# A minibinder for a putative gamma-glutamylcyclotransferase

The target is a putative gamma-glutamylcyclotransferase from Orbiliaceae.

Target sequence: MDQSTGTSTDFKPTLLFFYGTLRIPSVLKRILNLSEHPILTPAEITGYKIKLWGPYPALVKCEDPAAEGSVPIAGSTYNVTNQTHLQRLNTYEGANYTLESIVLHEISPETGERVAKEGNIYVWNGLPDILKDGVFKPEFFEKK

Starting binder sequence: DLFTLNEIYEILRYIYKEYEDLSIETLIEVFKEIFKKLEREGLIAPEDSPELIKKFKEFYENR

Backbone model:
Amino acid sequence: MDQSTGTSTDFKPTLLFFYGTLRIPSVLKRILNLSEHPILTPAEITGYKIKLWGPYPALVKCEDPAAEGSVPIAGSTYNVTNQTHLQRLNTYEGANYTLESIVLHEISPETGERVAKEGNIYVWNGLPDILKDGVFKPEFFEKK
Amino acid sequence: DLFTLNEIYEILRYIYKEYEDLSIETLIEVFKEIFKKLEREGLIAPEDSPELIKKFKEFYENR
Repeated sequence: MDQSTGTSTDFKPTLLFFYGTLRIPSVLKRILNLSEHPILTPAEITGYKIKLWGPYPALVKCEDPAAEGSVPIAGSTYNVTNQTHLQRLNTYEGANYTLESIVLHEISPETGERVAKEGNIYVWNGLPDILKDGVFKPEFFEKK
Repeated sequence: DLFTLNEIYEILRYIYKEYEDLSIETLIEVFKEIFKKLEREGLIAPEDSPELIKKFKEFYENR
């Protein structure tokens, strides 16, 4: 497997897990400037909980992985295949989120099989006291 | 497509309900950061943010 960086034109595909607005196909399409509707794969992670920053969800690492941290967070994966797309996603999320590595599980839509993969998640990187409990409402962002 | 002013107002009312115990100064900073993200999404125009802050202050004063 070629892992070269630097002067190479080959971008190493980067598997991202989305749990909020980027799961919405119209949002992801617009942010990446895609010509067609993106395809995402159902997936889960553990060890985190979702809190809210206004209308936006934010992942926060759980203190107790055996208790609340064992509850799966449902999401979707998308395989980013060029650097421009990754840069657009990082710009979209902004400085209040940061990208971290994680082992996640993709869920086959055909069989229900769970497959572990190395991926990346956007986690909260802002002030912790500004986050609130609540339920993410994707309908605010749908059709935009 | 940009959010209409009414759509943005509904988001602000929703946020206020979750943050009603914060000081007005802290709420303004929360809204400024949220507006930055909405601007990056192309959902609000940057020139509209000061007017939205003004409208929120009026709403807050009438709570």

All structures and outcomes here are computed predictions, and none has been confirmed by experiment.

## The second helix, near target W53 and Y92

Substituting K to P at position 37 makes predicted binding weaker. In the parent sequence, binder K37 lies against target Y56 and Y92, hydrogen bonds to the Y92 backbone and forms a salt bridge with E93. Proline lacks that reach and charge and tends to break helices. The variant cannot be placed reliably on the target and is dropped.

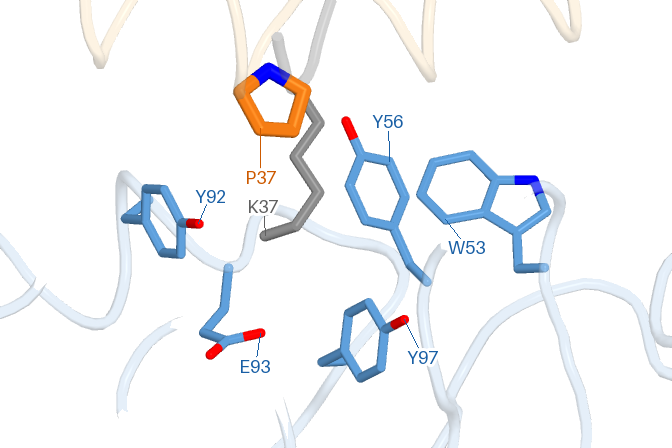
K to P at position 37, with the old side chain gray, the new one orange, and target residues including Y56, Y92 and E93 blue. In every panel, a dashed line is a polar contact in that particular model; the discussion ignores those that don't recur across predictions.

The complex bearing K to F at position 37 and E to N at position 41 is predicted to be looser than with the parent sequence. The original binder E41 hydrogen bonds to target Y56 and Y92 and, through its backbone, to R30. Both substitutions thus alter partners of the same two tyrosines. No dependable binding mode emerges, and their effects cannot be separated.

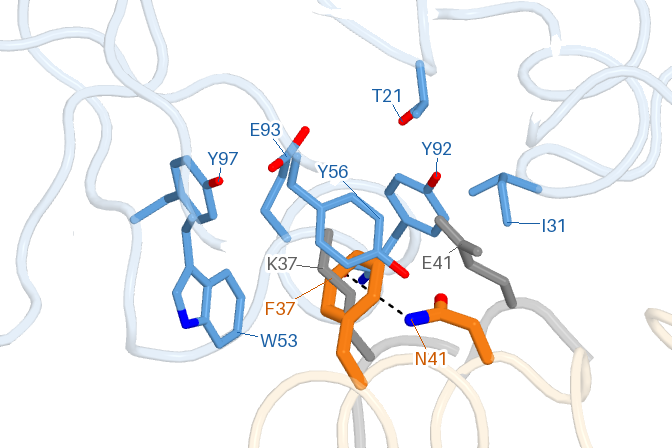
K to F at position 37 and E to N at position 41, with target Y56, Y92 and E93.

What the variant with K to I at position 37 does to modelled binding is reduce it. Its placement is again uncertain. Isoleucine offers nonpolar surface but no charged tip, which suggests that lysine's polar contacts matter here. K37 stays.

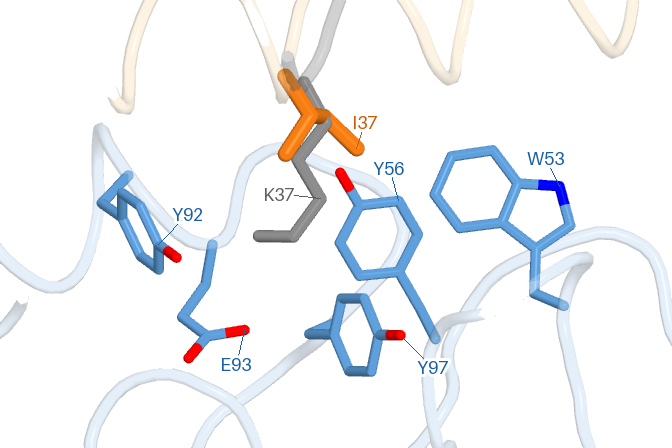
K to I at position 37, with target W53, Y56, Y92 and E93.

With E to Q at position 33, the binder's predicted hold on the target is essentially unchanged. Either side chain rests on target W53. Glutamine adds a hydrogen bond to target N96, while binder R40 loses its packing against target T91. The substitution is not kept.

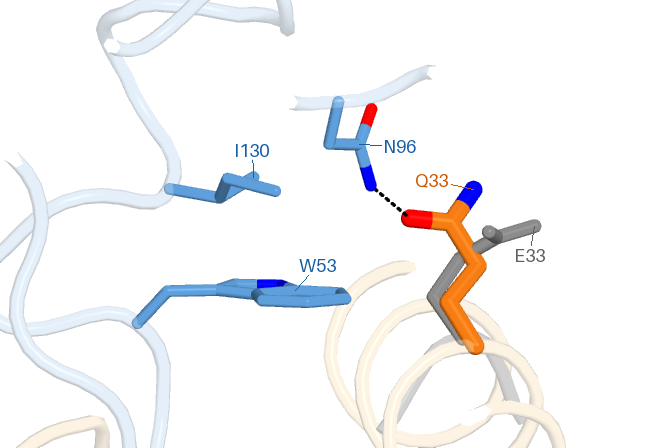
E to Q at position 33, with target W53, N96 and I130.

## Hydrogen bonds around target G54 and Y56

In this model, D to S at position 1 together with Y to R at position 19 appears to leave the binder worse at binding the target. Binder D1 only grazes target K144, whereas binder Y19 hydrogen bonds to the target backbone at L52, G54 and I130 and leans on I130 and K132. The variant has no reliable placement. Losing the tyrosine is the likelier cause, though this pair does not isolate it.

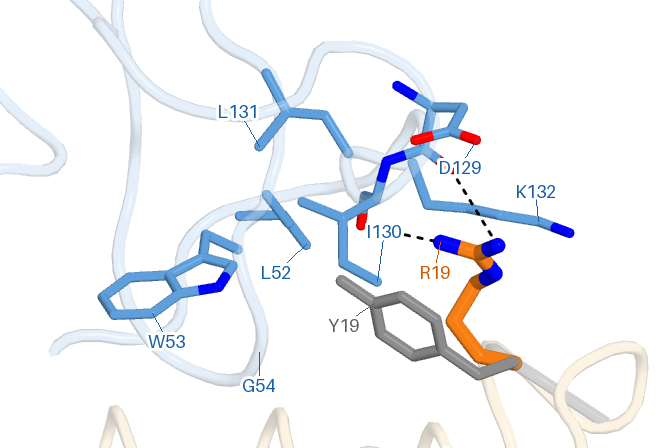
Y to R at position 19, with target L52, G54, I130 and K132.

Substituting E to P at position 41 makes computed binding weaker. The parent's hydrogen bonds to target R30, Y56 and Y92 give way to a complex too uncertain to interpret. Proline may distort the end of the binder's second helix.

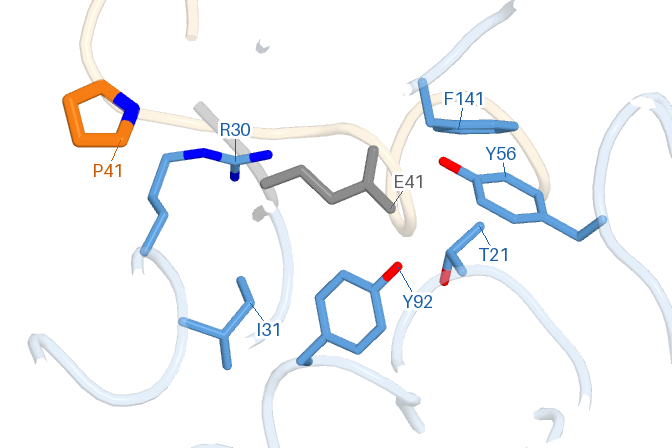
E to P at position 41, overlaid on the parent's pose, with target R30, Y56 and Y92.

## The first helix and the following loop

The complex bearing E to Q at position 18 is predicted to be tighter than with the parent sequence. Binder E18 hardly reaches target K132 and D133, but Q18 hydrogen bonds to the target G54 backbone and fits against G54 and K132. An amide can donate a hydrogen bond where a carboxylate cannot, and removing a negative charge near D133 may also help. Binder Y14 gains contact with target G54 and P55, while binder I15 leaves G54. This variant becomes the parent sequence.

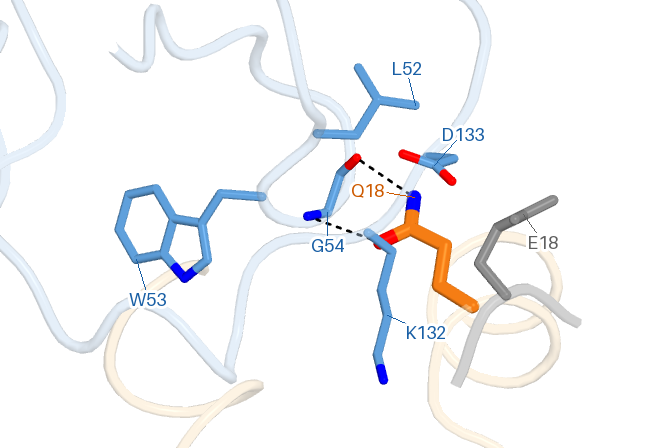
E to Q at position 18, with target G54, K132 and D133.

The effect of Y to F at position 14 with T to R at position 26 is to improve predicted binding. Binder F14 gives up tyrosine's hydrogen bond to the target V135 backbone, keeps contact with L52, G54, P55 and F140, and adds K137. Binder R26 brushes target D129 and I130, where threonine had no lasting contact, and binder E7 switches its salt bridge from target K144 to K143. Either the less polar ring or the positive charge near D129 could account for the gain. Both are carried forward.

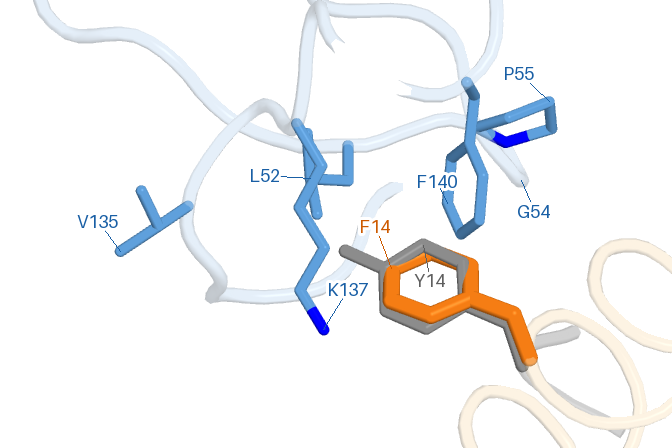
Y to F at position 14, with target L52, P55, V135, K137 and F140.

With L to F at position 22, the modelled hold on the target tightens. Leucine in this binder loop scarcely meets target I130, while phenylalanine lies against both I130 and K132. The larger ring plausibly spans a gap, although binder V30 and L38 lose their packing with target I130 and Y56, respectively. F22 joins the parent sequence.

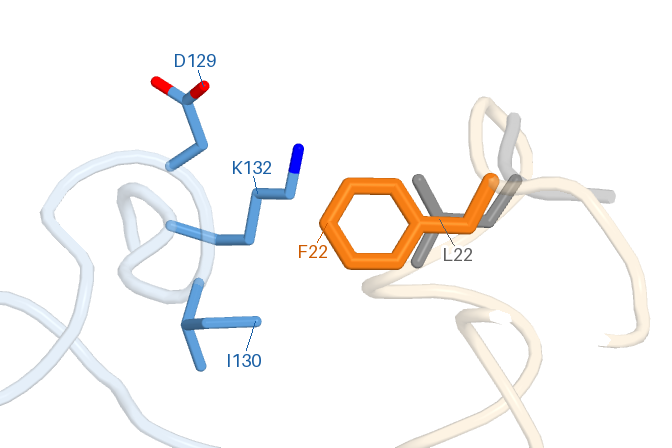
L to F at position 22, with target D129, I130 and K132.

## The second helix, beside target I130

In this model, V to I at position 30 with E to K at position 47 appears to leave the binder worse at binding. Binder V30 only skims target W53 and I130, and isoleucine settles against I130. Position 47 has no steady target contact in either form. Elsewhere, binder F3 and L38 gain contacts, while binder F14 loses target K137 and binder F22 loses target I130. These mixed changes do not explain the decline, and the pair is discarded.

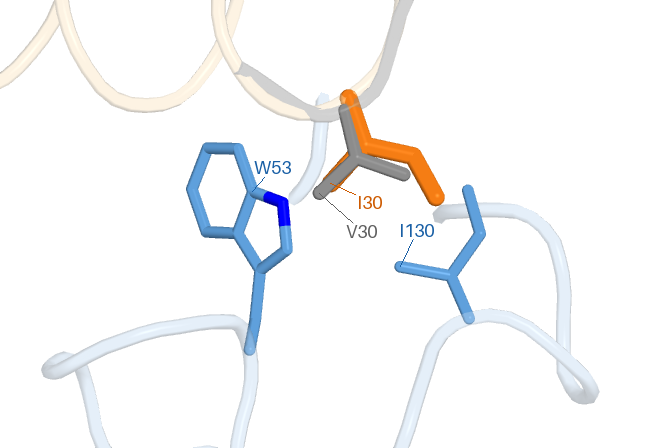
V to I at position 30, with target W53 and I130.

Combining V to I at position 30 with F to I at position 31 makes predicted binding stronger. Binder I30 again takes over from F22 against target I130, and binder I34 gains contact with target Y56. Binder position 31 has no lasting target contact before or after, so it may act through the binder's internal packing. Since I30 appears in variants with opposite outcomes, the accompanying substitution seems to matter, and I30 alone cannot be credited. Both substitutions enter the parent sequence.

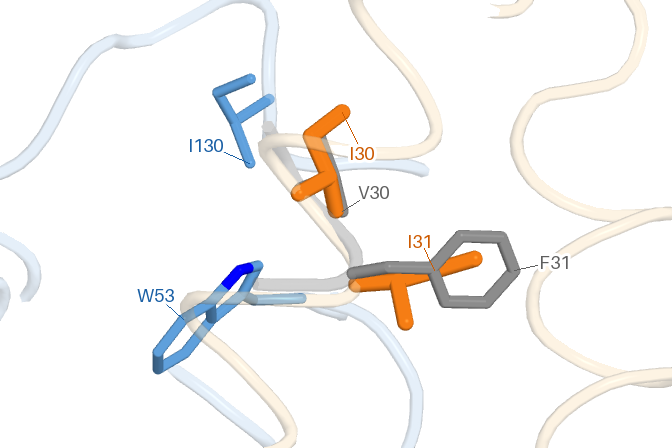
V to I at position 30 and F to I at position 31, with target W53 and I130.

## The end of the second helix and the periphery

The complex bearing E to G at position 41 and N to Q at position 62 is expected to be about as tight as with the parent sequence. Glycine loses the hydrogen bonds of binder E41 and only grazes target R30, I31 and Y92, while position 62 stays off the interface. Binder K37 loses contact with target W53 and the Y92 backbone, and binder E10 gains target F140. The glutamate seems less important than its contacts suggest. Neither substitution is kept.

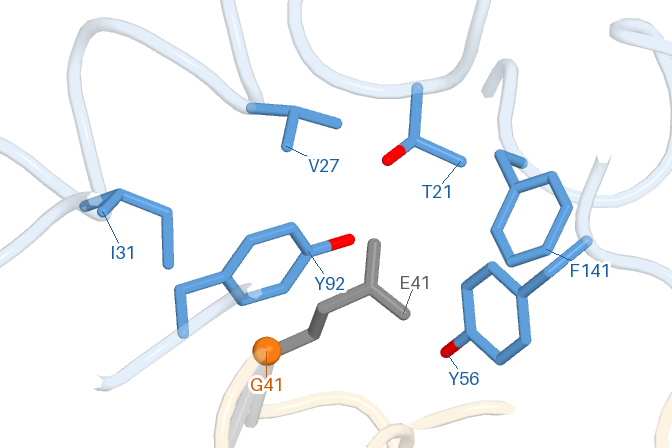
E to G at position 41, with target I31, Y56 and Y92.

What the variant with I to L at position 24 does to computed binding is essentially nothing. Neither of these similar side chains engages the target, and I24 remains.

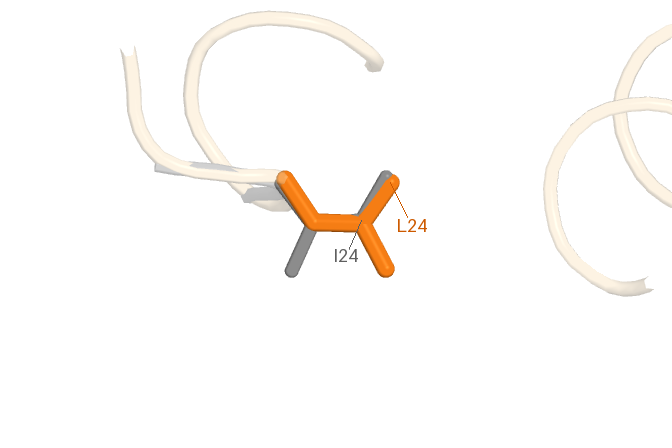
I to L at position 24, with no target residue near enough to draw.

With E to D at position 33, the predicted hold is about the same. Glutamate only brushes target W53 in this parent, whereas aspartate rests on it and hydrogen bonds to target N96. As with glutamine, the added bond brings no evident benefit, perhaps because water competes for it. E33 stays.

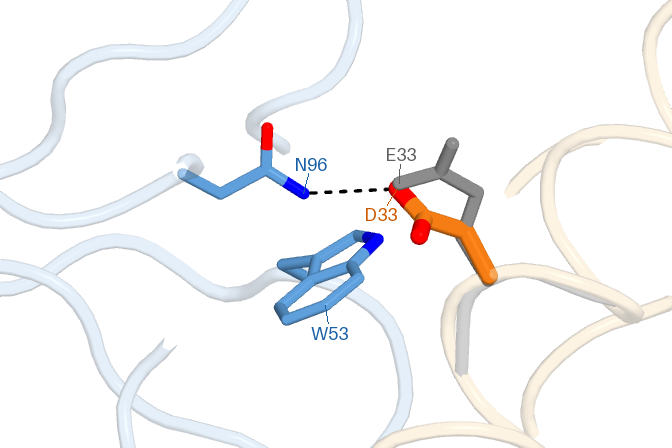
E to D at position 33, with target W53 and N96.

In this model, E to Y at position 41 appears to leave the binder worse at binding the target. Tyrosine keeps the backbone hydrogen bond to target R30 and contacts target V27, R30, I31 and Y92, but loses the bonds to Y56 and Y92. Glycine also lacks those bonds without evident cost, so an awkward fit of the bulky ring is the more consistent explanation.

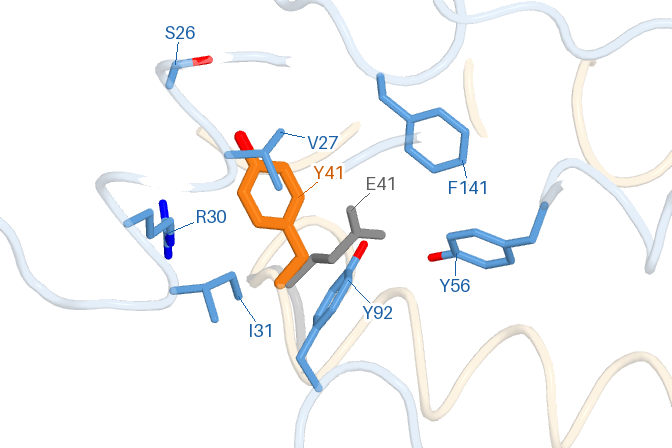
E to Y at position 41, with target V27, R30, I31 and Y92.

Substituting E to K at position 61 makes no appreciable difference to predicted binding. This site on the binder's third helix has no steady target contact with either charge, and the parent sequence stands.

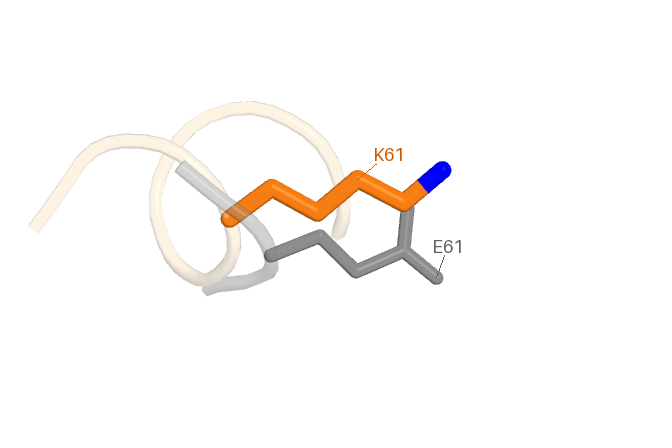
E to K at position 61, with no target residue near enough to draw.

The complex bearing only E to G at position 41 is predicted to be about as tight as with the parent sequence. Glycine retains just the backbone hydrogen bond to target R30. Binder K37 again loses target W53 and the Y92 backbone, while binder R40 gains a hydrogen bond to the target E93 backbone, possibly in compensation. The side chain appears dispensable, although E41 is retained.

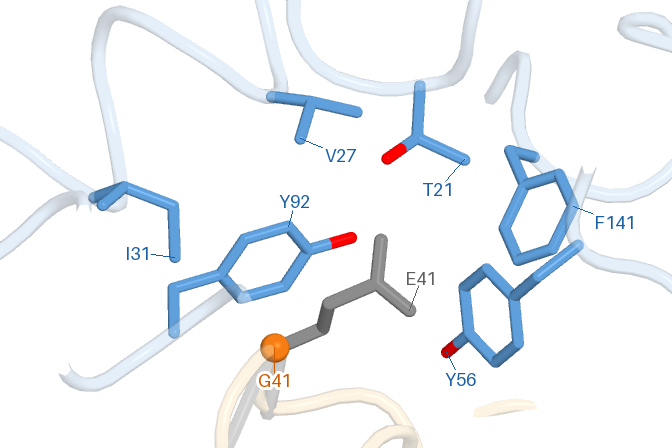
E to G at position 41, with target V27, Y56 and Y92.

The effect of D to S at position 1 on modelled binding is negligible, and D1 stays. Aspartate has no lasting target contact here, and serine merely skims target K143. Although the parent has since changed, this supports the inference that replacing Y19 causes the decline in the earlier pair.

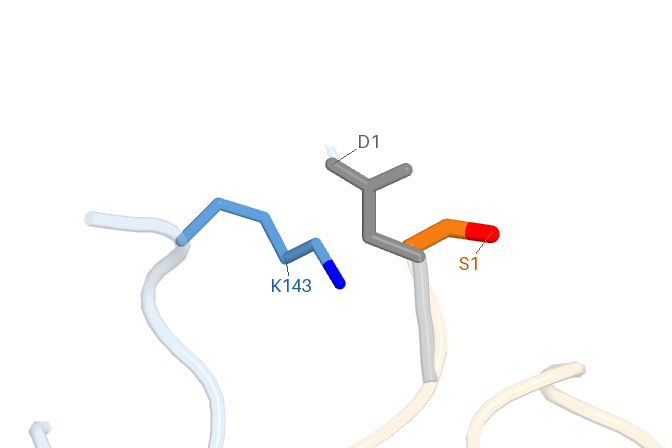
D to S at position 1, with target K143.

## The interface as a whole

The best design carries E to Q at position 18, Y to F at position 14, T to R at position 26, L to F at position 22, V to I at position 30 and F to I at position 31. It is predicted to bind far better than the starting binder, and its interface is modelled with confidence.

Final binder sequence: DLFTLNEIYEILRFIYKQYEDFSIERLIEIIKEIFKKLEREGLIAPEDSPELIKKFKEFYENR

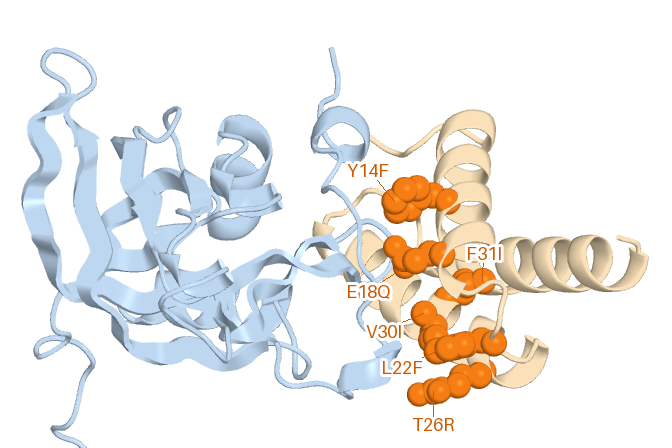
The final complex, with the target pale blue, the binder pale orange, and side chains that differ from the start as orange spheres.

Along the binder's first helix, the predictions favor nonpolar I11, F14 and I15 around target P55, with I11 and F14 also covering target F140. Beside them, they favor a neutral amide at position 18 and tyrosine at 19, both bonding to the target backbone, and an aromatic ring at 22 against target K132.

On the second helix, the favored design sets hydrophobic I30 against target I130, and I34 against target W53, P55 and Y56. Long, positively charged K37 and R40 engage the target from T91 to E93. Salt bridges join binder E7 to target K143 and binder R26 to target D129, though their separate contributions are untested.

The predictions argue against proline at positions 37 and 41, nonpolar replacements for K37, tyrosine at 41 and probably arginine at 19. The substitutions tried at positions 1, 24, 33 and 61 offer little, even when they add a hydrogen bond.